The target was FlbT, a flagellar protein from Hydrogenophilales. Its binding site combined strand residues, loops and a helical face, with a hydrophobic patch bordered by charged side chains.

Target sequence: MPLRLTLRPREKFFLNGAVVVNGETRAELTLLNDAAILREKDILSEAAVDTVCKQVYFLVQLIYIDPRNLADYQAKLGEALAHVAQSIPAAMSDLEQIRVSISEGDYYHALKIARKLISIERELLDHAE

Starting 73-residue minibinder: NNLDDDVEVDVEVIMRLRIPGRLYEKRFRGKYRGGYIYSPEYGRALAEFYYLLLFAPEDEIESISQTIRVIPQ

Backbone model:
Amino acid sequence: MPLRLTLRPREKFFLNGAVVVNGETRAELTLLNDAAILREKDILSEAAVDTVCKQVYFLVQLIYIDPRNLADYQAKLGEALAHVAQSIPAAMSDLEQIRVSISEGDYYHALKIARKLISIERELLDHAE
Amino acid sequence: NNLDDDVEVDVEVIMRLRIPGRLYEKRFRGKYRGGYIYSPEYGRALAEFYYLLLFAPEDEIESISQTIRVIPQ
């Protein structure tokens, strides 16, 4: 399915190894085939990784941007997923979906689920007082 | 040539991003095969540089480079 992107003026995004910047006006783009895309809101810096769910997200992000080195990231991802399973047992279905998505090469879907895990974790931490 | 397409060599990779007053540099070792860098450090270096490119003012980017050097045997 084609992917439609709406870009703010001067908005930057990652596209298949390039960082692209929009011009001075709002733009709409349609991607006709699959590509690796990260918007400004999607990229997680390594310095910001301070929870196990963010570690999962970061590792999936590495797989997404550098899939030819998948084997180097899989063991660490497995360890991070196991830690989430121990900390958030209710997330087990989401963890399995991440594993399946990675095995199928659907890295963008894995990344979306990993974003959901971060939100679940934040909600739990907010209520743990 | 065809016999060398699958040749794997040891390399040092040097990635640099220069903005006024700052140089960001990543230096690591890996293997080079088929036009691609294989290293457990490559994705992390890429993620850092993409983050910097996404958030640095575009008019401040002076240069970005990647150098691949074969390590002598």

All structures here were modelled, and every effect on binding is a prediction rather than a measurement.

The binder presented its third strand and the following loop to target D66, R68, N69 and D72, while its first helix reached across to target F14, V19 and I43. Each variant was built on the best design so far, called the template.

## Alanine 56

The A56Q variant was predicted to bind about as well as the template. This loop residue hydrogen-bonded to target K12 through its backbone, which glutamine did equally well without adding a contact.

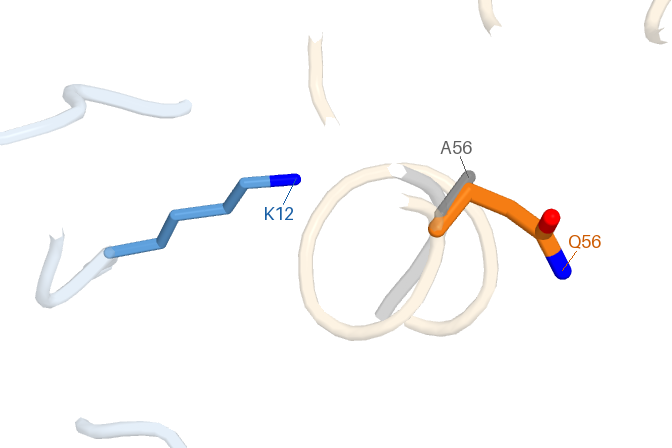
A56Q beside target K12, with the old side chain gray, the new one orange and target residues blue. The close-ups each come from a single predicted structure, whose polar contacts are dashed; the description keeps to bonds found in a majority of the models.

## Three helix positions

The binder with A47L/Y50M/L54A was expected to bind far less avidly, and could not be placed reliably. Originally A47 had touched target F58, Y50 had covered target F14, G17 and I65, and L54 had nestled among target K12, F13, V19 and I43. Crowding at 47 or lost hydrophobic surface at 50 and 54 could have been responsible.

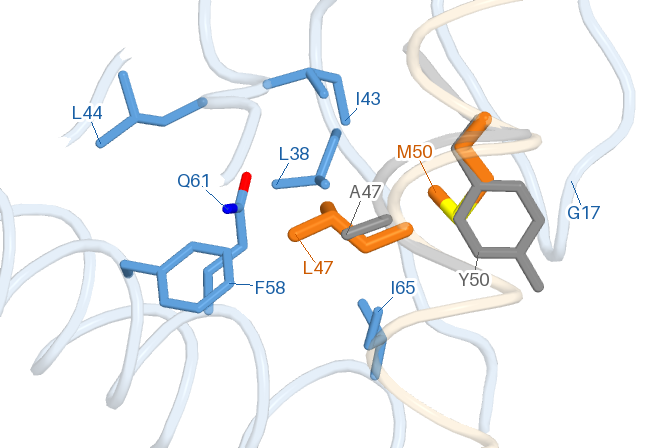
A47L and Y50M among target residues including G17, F58 and I65.

## Arginine at 58

With E58R, predicted binding held steady. The loop glutamate had formed a salt bridge with target R10 and touched target V21, whereas arginine only grazed target K12. That salt bridge apparently contributed little.

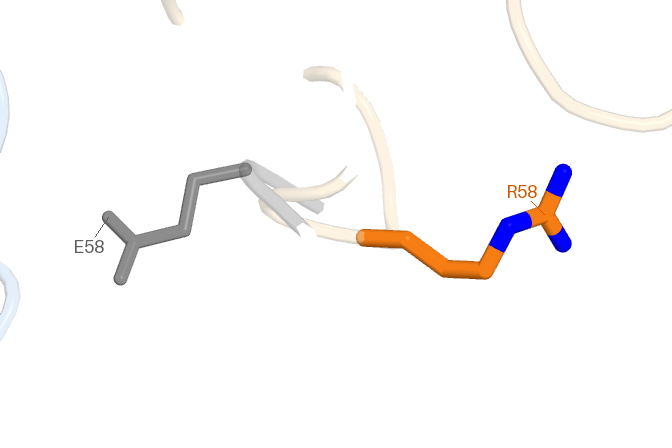
E58R, with the old binder laid onto the new pose and no target residue close enough to draw.

## Valine at 58

The E58V variant was also modelled as roughly equal to the template. Valine kept the contact with target V21 without the salt bridge, again suggesting that the charge was dispensable.

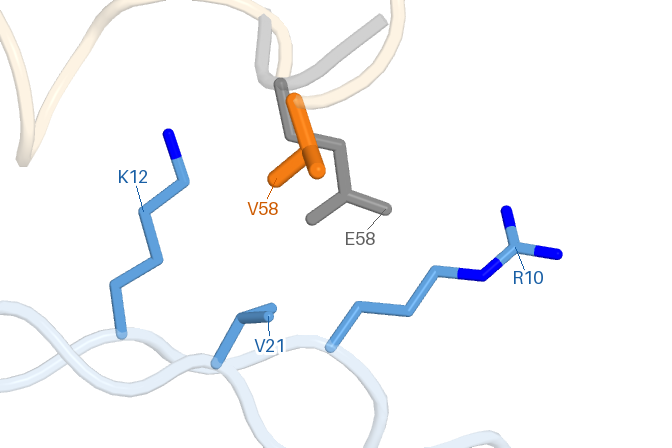
E58V near target R10, K12 and V21.

## Phenylalanine 55

The binder with F55K was predicted to bind more avidly and became the template. At the helix end, phenylalanine had rested against target E40 and I43. Lysine gave up I43 but formed a salt bridge with E40, probably a better use of this acidic neighbour. Binder L54 also gained a backbone hydrogen bond to target K12.

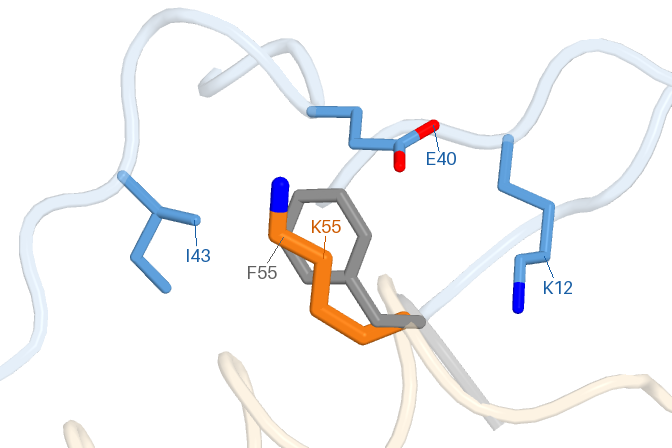
F55K with target K12, E40 and I43.

## Along the helix

With R44Q/L46N/L54M, computed binding deteriorated sharply. Glutamine reduced the salt bridge with target E46 to a hydrogen bond, and asparagine lost the leucine's contact with target D66, barely reaching target I65. Methionine remained in the hydrophobic patch but lost the backbone bond to target K12. Any of these could have mattered.

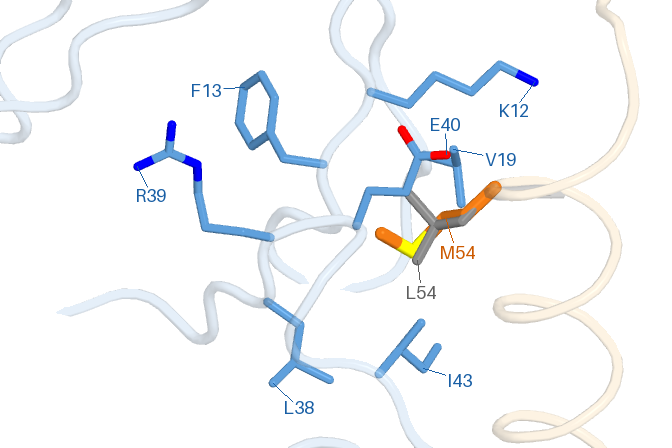
L54M among target residues including K12, F13, V19 and I43.

## Acidic side chains

The Y38D/S39E/L54E variant was predicted to be a far worse binder, with no dependable docked structure. It removed the ring lying against target R68, altered the loop residue whose backbone bonded to target N69, and put a carboxylate where leucine had met target F13, V19 and I43. Burying that charge would plausibly be costly, though it was not tested alone.

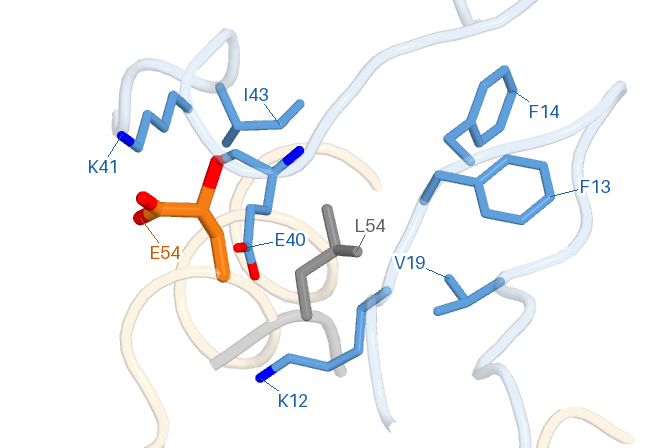
L54E with target residues including F13, V19, E40 and I43.

## Serine 39 and two tyrosines

The binder with S39R/Y50K/Y51T was expected to bind much less avidly, and its position was uncertain. Besides altering the loop beside target N69, it placed a charge near target F14 and I65 and removed the ring covering target I43 and S45. A poorer match to this largely nonpolar surface was one possible cause.

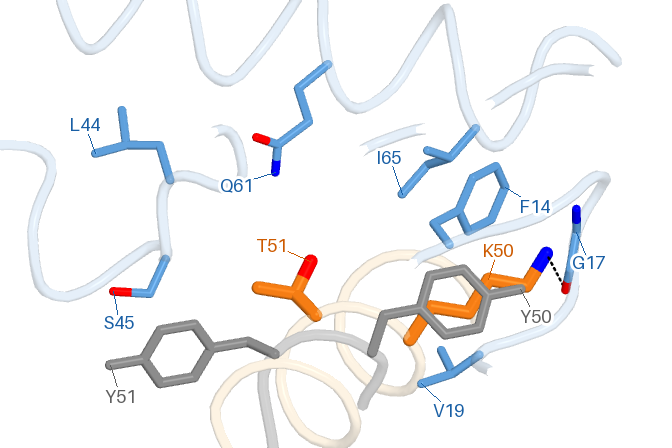
Y50K and Y51T near target F14, S45, I65 and their neighbours.

## Tyrosine 42

With Y42H, modelled binding stayed about level, so the template was retained. This helix tyrosine had only skimmed target D66, N69 and Y73. Histidine settled against D66 and hydrogen-bonded to it, but that alone brought no clear benefit.

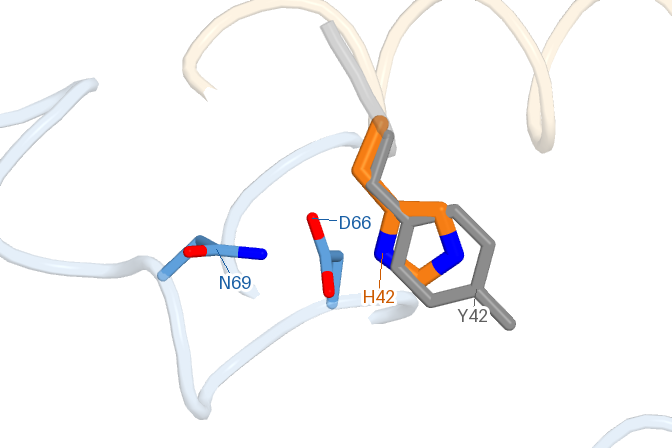
Y42H beside target D66 and N69.

## Positions 42, 50 and 53

The Y42H/Y50T/L53I variant was predicted to be a better binder and became the template. Histidine again bonded to target D66, and isoleucine preserved the leucine's contacts with target K12 and V19. Threonine kept target F14, exchanging G17 and I65 for I43. Meanwhile binder L46 shifted from target D66 to I65, and binder Y36 switched its hydrogen bond from target D66 to R68.

The smaller residue at 50 may have let the helix seat differently, but its contribution could not be separated from the others.

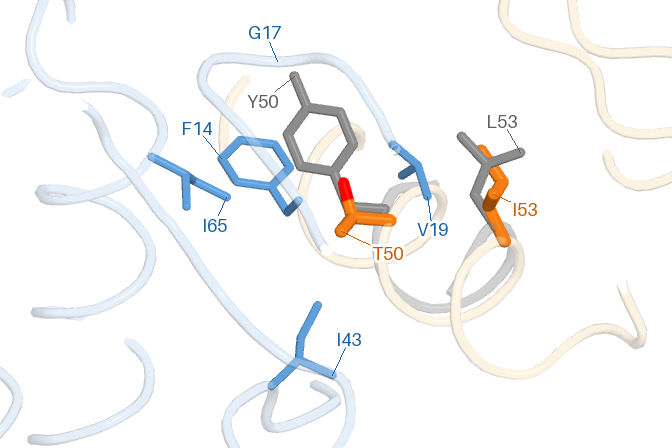
Y50T and L53I with target F14, G17, V19, I43 and I65.

## Three loop positions

The binder with N2E/P20A/E58G was expected to bind more avidly, and all three substitutions were carried forward. Positions 2 and 20 made no lasting target contact before or after, while glycine gave up target R10 and V21 and only brushed K12. Elsewhere, binder I61 gained contact with target K12 and binder Y36 returned to target D66, although binder I53 and L54 lost their backbone bonds to K12. The contacts did not clearly explain the gain.

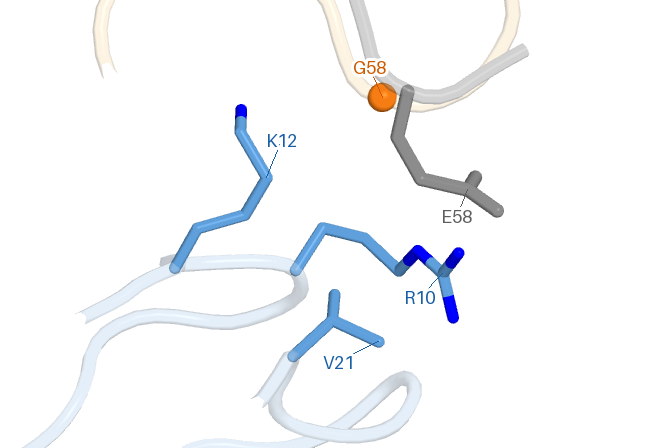
E58G near target R10, K12 and V21.

## Glycine 43

With G43A, predicted binding fell steeply. The backbone of this helix glycine had hydrogen-bonded to target D66 and Y73. Alanine pressed against target L62, D66 and Y73 and lost the Y73 bond, while binder L46 left target F14 and binder K55 lost its salt bridge. Even a methyl group seemed enough to disturb the helix's close approach.

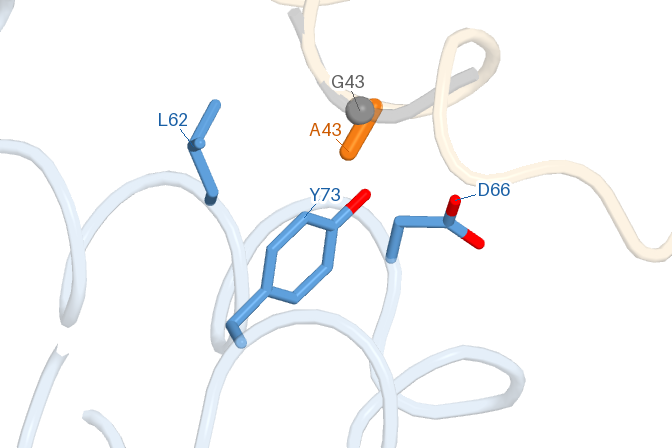
G43A among target L62, D66 and Y73.

## Isoleucine 53

The I53V variant was computed to be about as good as the template, which stayed unchanged. Both branched side chains rested on target V19, so the extra carbon appeared unnecessary.

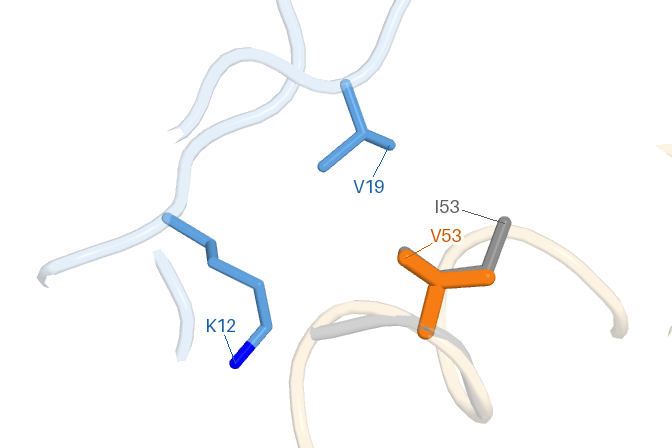
I53V beside target K12 and V19.

## Positions 36, 42 and 50

The binder with Y36H/H42Y/T50Y was predicted to bind far less avidly. In the strand, H36 hydrogen-bonded to target R68 instead of D66, and Y42 also lost its bond to D66. Y50 reached target F14, V19 and I65, while binder L46 lost both F14 and I65. Weaker anchoring at D66 and displacement by the larger ring were both plausible causes.

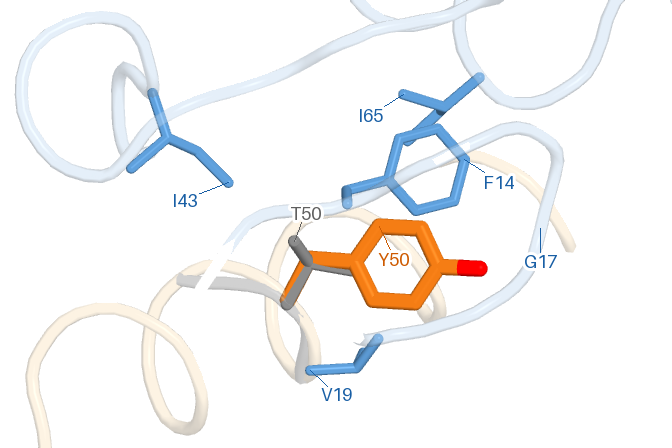
T50Y with target F14, G17, V19, I43 and I65.

## Tyrosine 38

With Y38K, expected binding declined. The strand tyrosine had lain against target R68, whereas lysine merely grazed target N69, and binder Y36 lost its bond to target D66. An aromatic ring probably suited the arginine better than another positive charge did.

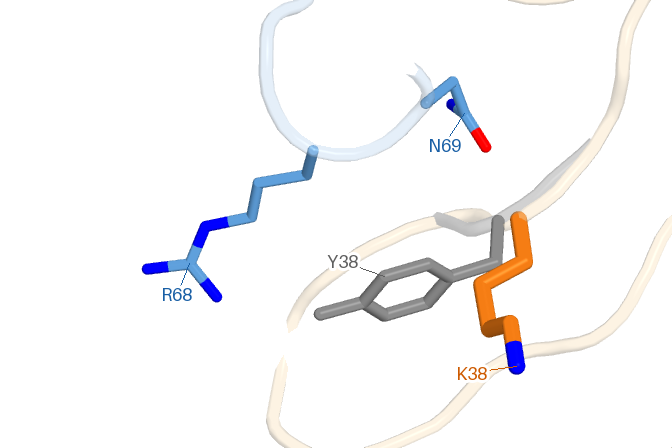
Y38K near target R68 and N69.

## Isoleucine 61

The I61T variant was predicted to be a much poorer binder, with no trustworthy placement on the target. The loop isoleucine had leaned on target K12. Smaller, polar threonine may have weakened that contact or unsettled the loop, though the contact alone hardly explained so large an effect.

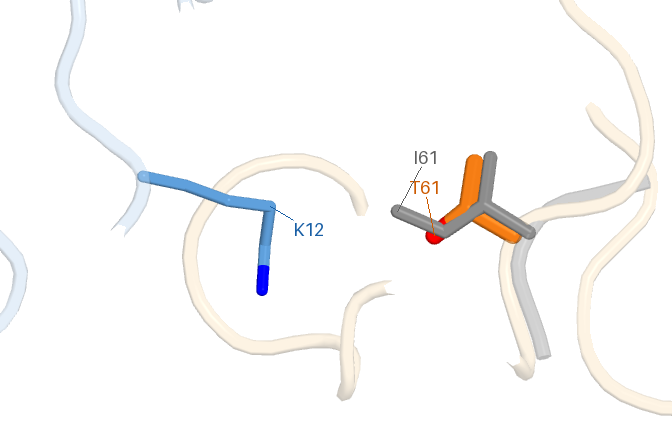
I61T beside target K12, with the variant laid onto the earlier design's pose.

## What the target wants

The best design carried N2E/P20A/Y42H/Y50T/L53I/F55K/E58G. It was predicted to bind far better than the starting binder, with a confidently modelled interface.

Final sequence: NELDDDVEVDVEVIMRLRIAGRLYEKRFRGKYRGGYIYSPEHGRALAEFTYLILKAPGDEIESISQTIRVIPQ

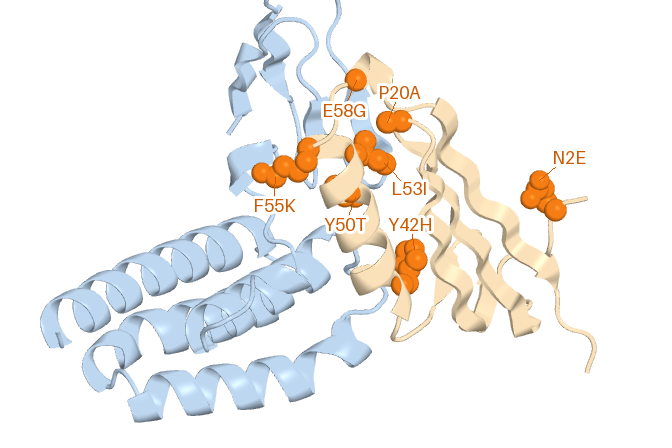
The final complex, with the target pale blue, the binder pale orange and side chains differing from the start as orange spheres.

Single substitutions gave the clearest guidance. The predictions favored glycine at binder position 43 against target D66 and Y73, an aromatic ring at 38 beside target R68, lysine at 55 for target E40, and isoleucine at 61 against target K12. Positions 56 and 58 tolerated the changes tried, and 53 accepted either isoleucine or valine over target V19.

Less certainly, since the evidence came from combined changes, they favored binder L46, T50, Y51 and L54 over the hydrophobic patch, Y36 and H42 bonding to target D66, and R44 pairing with target E46. The backbone of binder I37 and S39 held target N69. The predictions argued against added bulk at 43, positive charge at 38 and a smaller polar residue at 61, and more tentatively against charges within the hydrophobic patch.